# Fitting an antibody to a hydantoinase A/oxoprolinase domain-containing protein

An arginine stands in the middle of this site, on a strand whose backbone is open to hydrogen bonding. It belongs to our target, a hydantoinase A/oxoprolinase domain-containing protein from Entotheonella, and the binder is an antibody Fv. All structures and binding changes here are computed predictions, with none measured in the lab.

Target sequence: MPKIGPPTVTGGLRLDDAVVRTGRCLFRVGGALESFDTPFYAREKLPLEQPINGPAIILQTDTTTVVPPACRCTAHTDGNLIITLES

Starting antibody: VH: QVQLLESGGGLVQPGRSLRLSCAASGFKLRHYDMHWVRQPPGKGLEWVSGSYLEGDKLVYADSVKGRFTISRDSAKNSLHLQMNSLRVEDTALYYCAKATERFELGEPINSDFDIWGQGTMVTVSS VL: AIRMTQSPSSLSASVGDRVTITCRASQSVGEALNWYQQKPGKAPNLLIYAASLLHSGVPSRFSGSGSGTDFTLTISSLQPEDFATYYCQQSESDLYTFGGGTKVEIK

Structure prediction before any mutation:
């Protein structure tokens, strides 16, 4: 057995299929609050290795991950959610 | 275009049934809470029923509970209201309404009806 | 169910007047209070959500205030197109309720 085991996290096929609801979310942009149409994703349905542009909300059993505007989130095969800034 | 279009209204006798339909276009109905609101002629707005995504919860005003059933058809992107045992006081214009949930810093702060149909008229009379 | 009482039930005002409409809830709804405008023969339109936040495309002469049980809709300078009936509505409870409406007539 390799030390890096196979991924135990399954992902969905299409990002659109991972949307469980949509809301209007306020985010602070440049010191001002702005409102955005924001998809809410089920974590377990996210396609792996596919970047998600913020804003977005990612729902898990015990936690909610907020992806701000001008950020990007990727669900990796190792089970991590990685959020990066976009310059 | 985001749009709601109601149908299925008409004139019926007390004790009969009607089924209302609401076709949604420009958005996926499964992503929003959906509601029926009615307005008797010359009177105010009265909330009738809601289909809430959280918990797949169906809620009814006391005046219609046990007689009306709200449902969704995801394949047709439509909302429905089955109205049984109709009464004269059910006479109203019936609106379909889309709720938008509002959030601040990931927390819910409000729900409101931001898209309405034009309504379908139900008249219950002998 | 949470009862919503609007005041006044009707009013007449001139173009340019400041108009104030009040809404009282029978128990606290926090800031979960919305205002709608309905013109004759038309569906309602959202004006204000979460007590004080202006819906997109609504003129800035409309404003809302309040929290808990007492809420106010203000039109700072009434225009001819503001002839309509106004409704408050609470969304704190899953059993949503509307106020009885306030009819605004232009003199």
């Amino acid at each position: 057995m390799p030390k890096i085991g196979p991924p135990t996290v399954t992902g969905g096929l299409r990002l659109d299929d991972a949307v469980v609801r949509t809301g209007r979310c306020l985010f602070r942009v440049g010191g001002a609050l702005e409102s955005f149409d924001t998809p809410f994703y089920a974590r377990e349905k996210l396609p792996l290795e596919q970047p998600i542009n913020g804003p977005a909300i990612i729902l898990q059993t015990d936690t909610t991950t907020v992806v701000p505007p001008a950020c990007r989130c990727t669900a990796h095969t190792d089970g991590n959610l990685i959020i990066t800034l976009e310059s | 275009q985001v749009q709601l279009l109601e149908s299925g209204g008409g004139l019926v006798q007390p004790g009969r049934s009607l089924r209302l339909s609401c076709a949604a276009s420009g958005f996926k109905l499964r992503h929003y809470d959906m509601h029926w609101v009615r307005q008797p002629p010359g009177k105010g707005l009265e909330w009738v029923s809601g289909s809430y995504l959280e918990g797949d919860k169906l809620v009814y005003a006391d005046s219609v509970k046990g007689r009306f059933t709200i449902s969704r058809d995801s394949a047709k992107n439509s909302l429905h209201l089955q109205m049984n045992s109709l009464r004269v006081e059910d006479t109203a214009l019936y609106y379909c309404a889309k709720a938008t949930e509002r959030f601040e810093l990931g927390e819910p702060i409000n729900s409101d009806f931001d898209i309405w149909g034009q309504g379908t008229m139900v008249t219950v009379s002998s | 169910a949470i009862r919503m009482t609007q005041s006044p039930s009707s009013l007449s005002a001139s173009v340019g007047d400041r108009v104030t409409i009040t809404c009282r809830a029978s128990q606290s709804v926090g800031e979960a209070l919305n205002w709608y405008q309905q013109k004759p023969g038309k569906a309602p339109n959202l004006l204000i959500y979460a007590a004080s936040l202006l819906h997109s495309g609504v003129p800035s002469r409309f404003s809302g205030s309040g929290s808990g049980t007492d809420f106010t809709l203000t039109i700072s300078s009434l225009q001819p197109e503001d002839f309509a009936t106004y409704y408050c509505q609470q969304s704190e409870s899953d059993l949503y309720t509307f106020g009885g409406g306030t009819k605004v007539e232009i003199k």

Numbering runs sequentially along each chain, without an antibody numbering scheme. Antibody residues are marked VH or VL, and unmarked residues are the target's. The central arginine is Arg24. CDR-H3 runs along its strand, while CDR-H1 meets the stretch from Asp16 to Thr22. Each mutant is built on, and compared with, the best design so far.

## VH L53S + T100Q

VH Leu53 in CDR-H2 rests against Arg21, and VH Thr100 in CDR-H3 against Arg24. Which way does binding move with serine and glutamine in their places?

Predicted binding deteriorates, and the starting design stays. The mutant has no reliable placement on the target. Losing leucine's nonpolar contact could matter, but either substitution may be responsible.

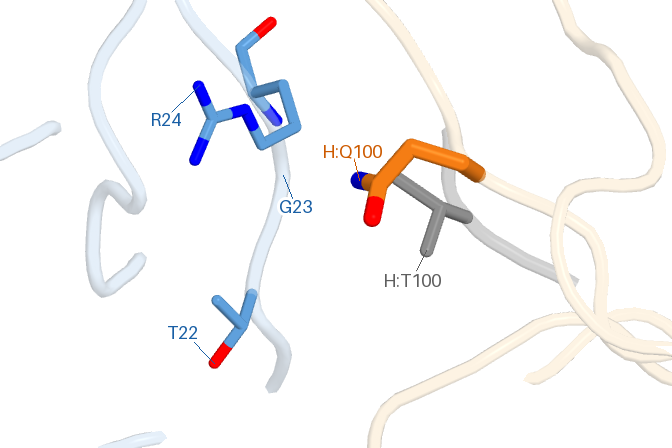
VH T100Q near Thr22, Gly23 and Arg24, with the old side chain gray, the new one orange and target residues blue. The close-ups each come from a single predicted structure, whose polar contacts are dashed; the discussion ignores those that don't recur across predictions.

## VH H31K

VH His31 in CDR-H1 lies against Val19 and Arg21, and its backbone hydrogen-bonds to that of Thr22. Does lysine make a stronger binder?

No, it is predicted to be weaker and is dropped. The modelled complex is too uncertain for its contacts to explain why.

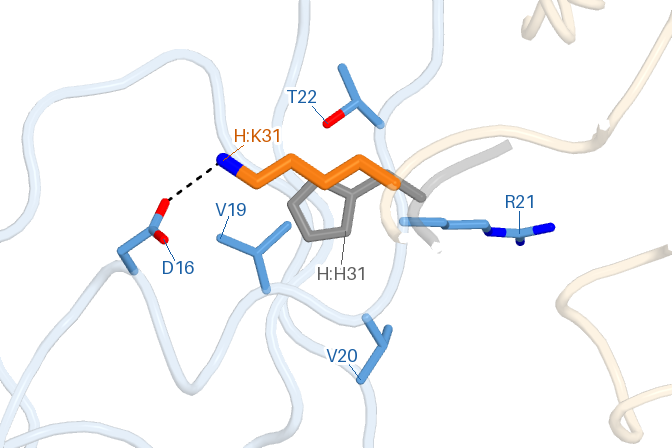
VH H31K beside Asp16, Val19, Arg21 and Thr22.

## VH H31S + Y32T

Next to VH His31 and its contacts with Val19, Arg21 and Thr22, VH Tyr32 leans on Thr22. What happens to complex formation when both rings become small polar groups?

It is predicted to be disfavoured, so neither substitution is kept. No dependable binding arrangement emerges. Perhaps the smaller side chains cover too little of the target.

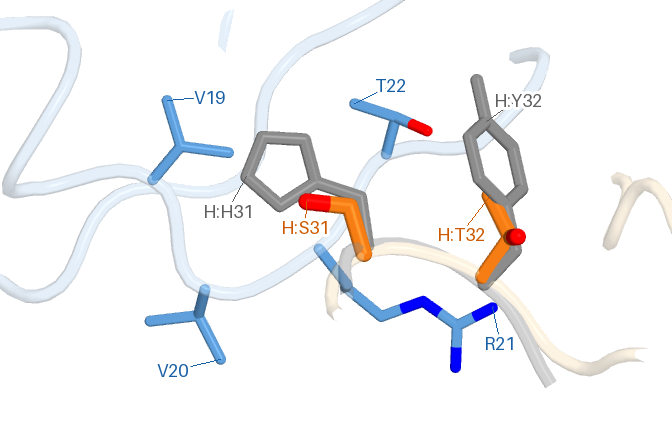
VH H31S + Y32T alongside Val19, Arg21 and Thr22.

## VH R102Y

VH Arg102 in CDR-H3 presses against Arg24, bringing positive charges together. In which direction does tyrosine take binding?

Predicted binding improves, making this the best design so far. VH Tyr102 keeps the contact with Arg24, although VH Lys28 loses its salt bridge to Asp16. The ring probably relieves repulsion while offering the arginine a flat surface to lie on.

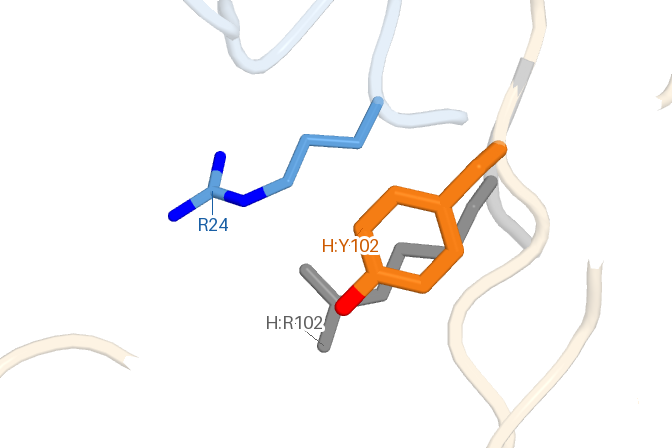
VH R102Y next to Arg24.

## VH E101G + Y102R

VH Glu101 touches Arg21, forms a salt bridge with it and bonds backbone to backbone with Arg24, which VH Tyr102 also contacts. Is a mutant with glycine and arginine here stronger?

No, it is predicted to be far weaker and is discarded. The backbone bond survives, VH Phe103 reaches Arg21 and the VH Lys28 bridge to Asp16 returns. However, the like charges meet again at Arg24, and glycine probably adds to the cost by leaving Arg21 less covered and loosening the loop.

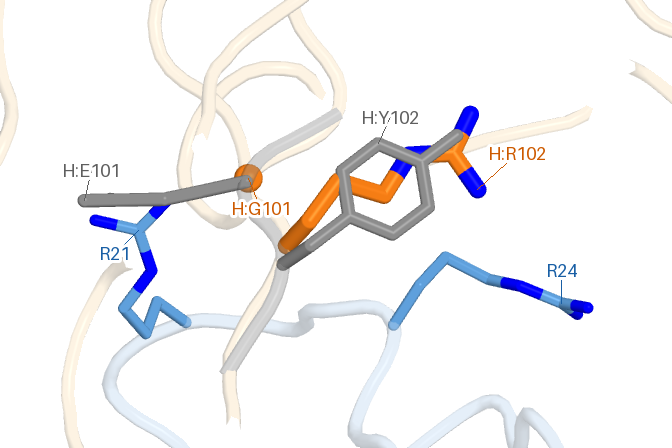
VH E101G + Y102R facing Arg21 and Arg24.

## VH D33Q + I109V

VH Asp33 in CDR-H1 only grazes Arg21, as VH Ile109 in CDR-H3 does Leu26. How do glutamine and valine affect complex formation?

The prediction is unfavourable, and the pair is left behind. VH Gln33 has no consistent target contact, and VH Val109 still just brushes Leu26. VH Glu101 loses its packing against Arg21, and VH Phe103 against Cys25, so these peripheral residues may support the central ones.

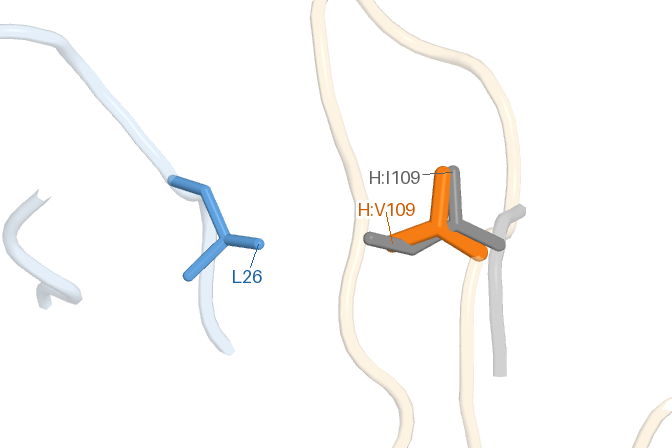
VH I109V near Leu26.

## VH Y32F

VH Tyr32 sits against Thr22. Does removing its hydroxyl shift binding up or down?

Neither: predicted binding is about the same, and tyrosine stays. VH Phe32 makes the same contact, suggesting that the hydroxyl contributes little.

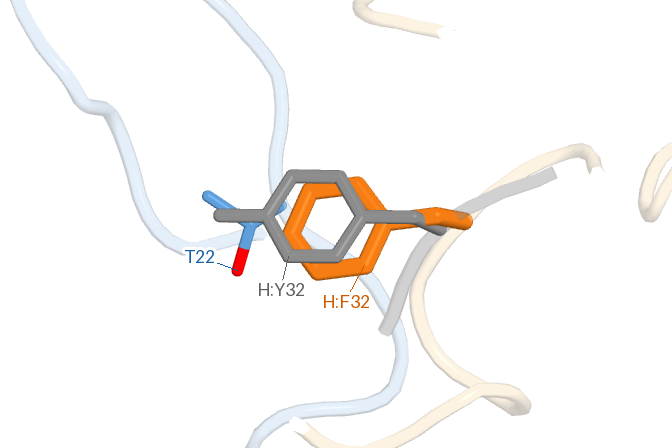
VH Y32F beside Thr22.

## VH Y32D + G106L

Here aspartate replaces VH Tyr32 against Thr22, and leucine replaces VH Gly106, a CDR-H3 residue that scarcely reaches Val66. Is this a stronger binder?

No, it is predicted to bind about as well and is not adopted. VH Asp32 hydrogen-bonds to Thr22, while VH Leu106 settles onto Ile57, Thr64 and Val66. Packing against Arg21 passes from VH Glu101 to VH Phe103. A gain from one substitution could mask a loss from the other, or both could be neutral.

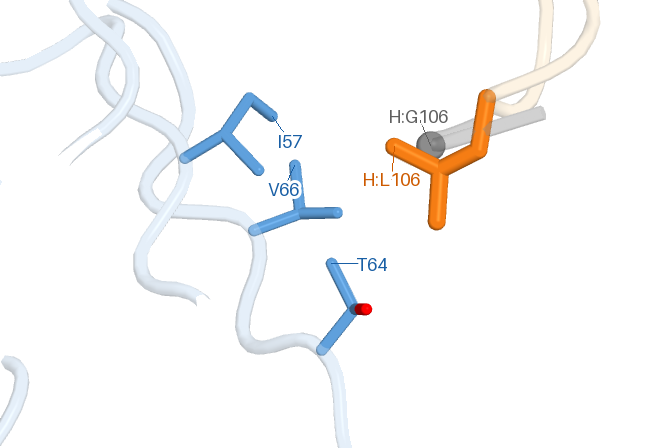
VH G106L facing Ile57, Thr64 and Val66.

## VH E101L

VH Glu101 has packing and a salt bridge with Arg21, plus a backbone bond to Arg24. What does uncharged leucine do to complex formation?

It is predicted to leave it essentially unaffected, so glutamate remains. VH Leu101 retains the packing and backbone bond, and VH Asp33 takes over the salt bridge. That handover may explain why the charge is dispensable here.

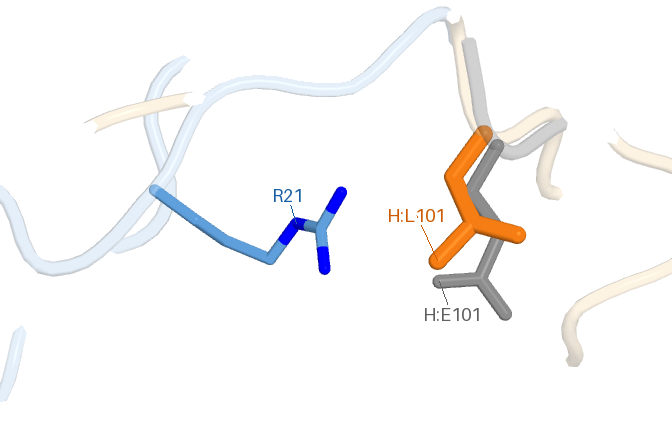
VH E101L next to Arg21.

## VH Y102Q

VH Tyr102 lies against Arg24. Which way does binding go with glutamine, which is also uncharged?

Downward, in the prediction, and tyrosine is retained. VH Gln102 still touches Arg24, which gains salt bridges to VH Asp112 and VH Asp114 and contact with VL Tyr49. VH Glu101 stops packing against Arg21. Even the added bridges apparently cannot replace tyrosine, so this position seems to need more than the absence of positive charge.

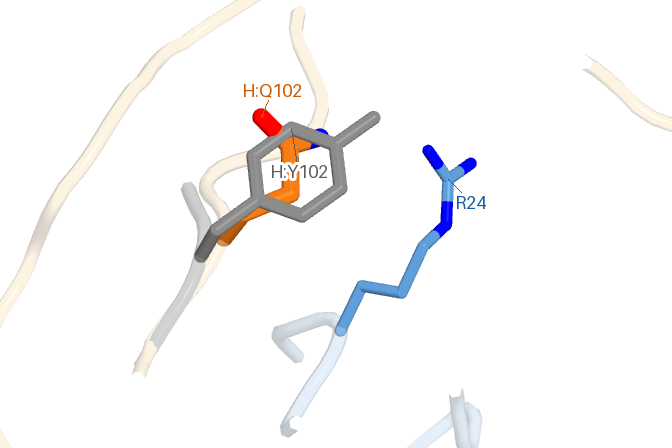
VH Y102Q beside Arg24.

## VH H31R

VH His31 contacts Val19 and Arg21 and bonds to the Thr22 backbone. Does arginine make the antibody stronger?

No, predicted binding is comparable, and histidine stays. VH Arg31 preserves those contacts and adds a salt bridge to Asp16 and a hydrogen bond to its backbone. VH Lys28 also regains its bridge there. Such pairs may earn little in competition with water, and positive charge alone seems not to explain the earlier lysine result.

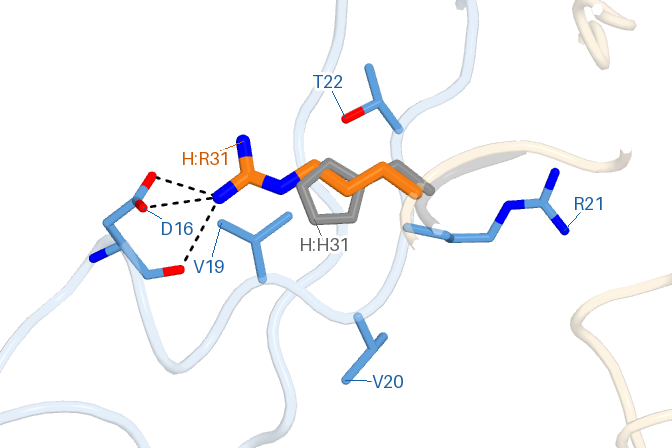
VH H31R among Asp16, Val19, Arg21 and Thr22.

## VH F103Y + VL H55E

VH Phe103 covers Gly23, Cys25 and Phe40, with backbone bonds to Arg24 and Leu26. VL His55 in CDR-L2 has no lasting target contact. How does complex formation respond to tyrosine and glutamate?

It is predicted to be favoured, and the mutant becomes the best design so far. VH Tyr103 keeps the old contacts, and VL Glu55 just reaches Arg24. VH Asp33 bridges to Arg21 as VH Glu101 loses its packing there. Negative charge near Arg24 plausibly helps, though the two substitutions cannot be separated here.

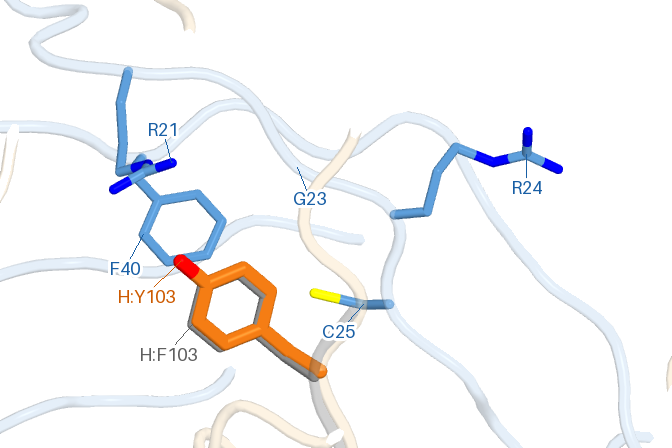
VH F103Y with Arg21, Gly23, Arg24, Cys25 and Phe40.

## VH E101M + Y103F

VH Glu101 now holds only its backbone bond to Arg24. VH Tyr103 bonds to the Arg24 and Leu26 backbone and covers Gly23, Cys25 and Phe40. Do methionine and phenylalanine raise or lower binding?

No clear change is predicted, so neither is carried forward. Both preserve the existing contacts and also touch Arg21. This hints that VL Glu55 mattered more than the hydroxyl in the previous mutant, although methionine could be compensating.

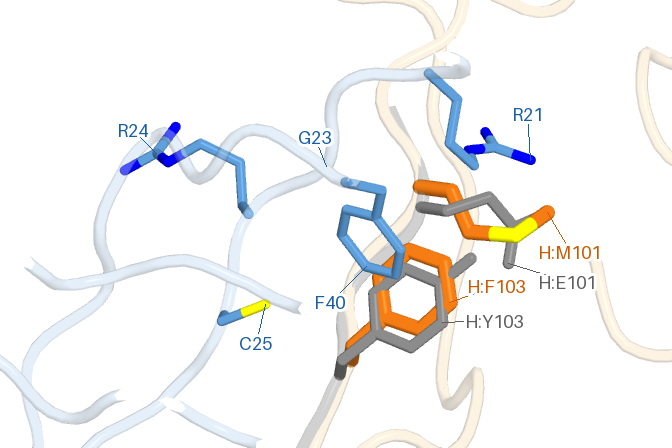
VH E101M + Y103F near Arg21, Gly23, Arg24, Cys25 and Phe40.

## VH T100P + Y102P

VH Thr100 and VH Tyr102 both rest against Arg24. Does proline at each position give a stronger binder?

No, the prediction is far weaker, and the mutant is set aside. It cannot be placed on the target with confidence. Proline restricts the backbone and lacks an amide hydrogen, so the pair may distort the segment that pairs with the target strand, besides removing the tyrosine ring.

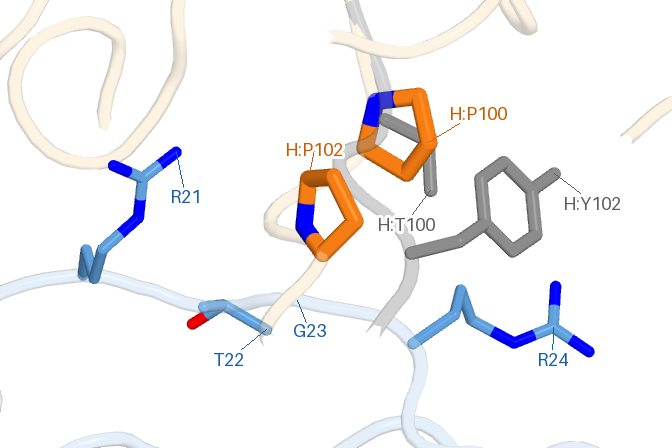
VH T100P + Y102P, laid onto the earlier design's pose, near Arg21, Thr22, Gly23 and Arg24.

## VH E104Y + G106L

In CDR-H3, VH Glu104 only skims Leu26 and Leu33, and VH Gly106 hardly meets Val66. What do tyrosine and leucine mean for complex formation?

It is predicted to be favoured, giving a new best design so far. VH Tyr104 lies on Leu26 and Leu33 and hydrogen-bonds to Arg28. VH Leu106 covers Ile57, Thr64 and Val66, while VH Tyr103 loses contact with Gly23. Burying this largely nonpolar surface probably helps. The same leucine brought no net gain alongside VH Y32D, however, and neither substitution is tested alone.

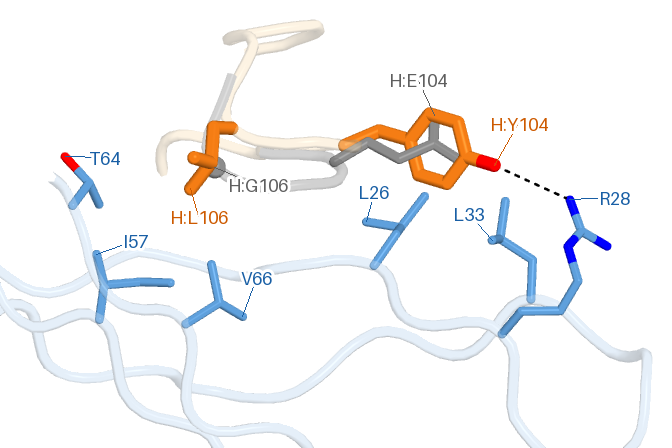
VH E104Y + G106L with Leu26, Arg28, Leu33, Ile57, Thr64 and Val66.

## VH E54D + Y102F

VH Glu54 in CDR-H2 makes no regular target contact, while VH Tyr102 lies against Arg24. Where do aspartate and phenylalanine take binding?

Predicted binding deteriorates, and both are dropped. VH Asp54 remains out of contact and VH Phe102 touches Arg24 and Leu26, but the antibody shifts. VH Tyr103 regains Gly23 yet loses its backbone bond to Leu26. VH Leu53 leaves Arg21, VH Tyr104 leaves Leu26, and VH Lys28 meets Asp16 while nearing the like-charged Arg14. The tyrosine hydroxyl may help position the loop, though aspartate could also cause the shift.

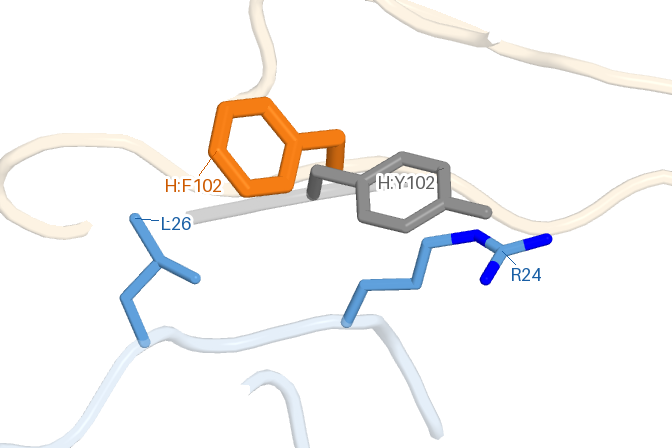
VH Y102F beside Arg24 and Leu26.

## What this target wants from a binder

The best design overall carries VH R102Y + F103Y + E104Y + G106L and VL H55E. It is predicted to bind far better than the start, with a confidently modelled interface.

Final antibody: VH: QVQLLESGGGLVQPGRSLRLSCAASGFKLRHYDMHWVRQPPGKGLEWVSGSYLEGDKLVYADSVKGRFTISRDSAKNSLHLQMNSLRVEDTALYYCAKATEYYYLLEPINSDFDIWGQGTMVTVSS VL: AIRMTQSPSSLSASVGDRVTITCRASQSVGEALNWYQQKPGKAPNLLIYAASLLESGVPSRFSGSGSGTDFTLTISSLQPEDFATYYCQQSESDLYTFGGGTKVEIK

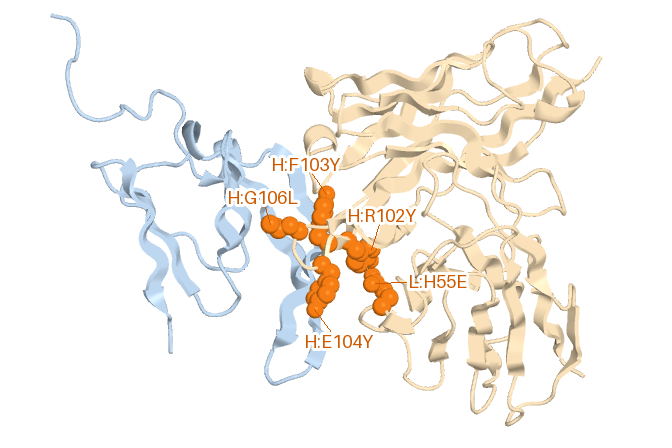
The final complex, with the target pale blue, the antibody pale orange and side chains that differ from the start as orange spheres.

The predictions favour a CDR-H3 backbone that pairs with Arg24 and Leu26 through VH positions 101 and 103. Position 101 accepts glutamate, leucine or methionine, while 103 suits an aromatic ring over Cys25 and Phe40. Against Arg24, tyrosine at VH 102 is the best-supported choice and the only gain traced to a single substitution.

They also favour acidic partners for the arginines: in the final model, VL Glu55 bridges to Arg24 and VH Asp33 to Arg21. The nonpolar surface from Leu26 and Leu33 to Ile57 and Val66 suits VH Tyr104 and VH Leu106 together. In CDR-H1, histidine or arginine serves at VH 31, and VH 32 tolerates either tyrosine or phenylalanine.

The predictions argue against arginine or glutamine at VH 102, lysine at VH 31, and shrinking VH 31 and 32 together. Glycine or proline in the strand-pairing segment appears only in much poorer double mutants. Extra salt bridges, on their own, are no guarantee of better predicted binding.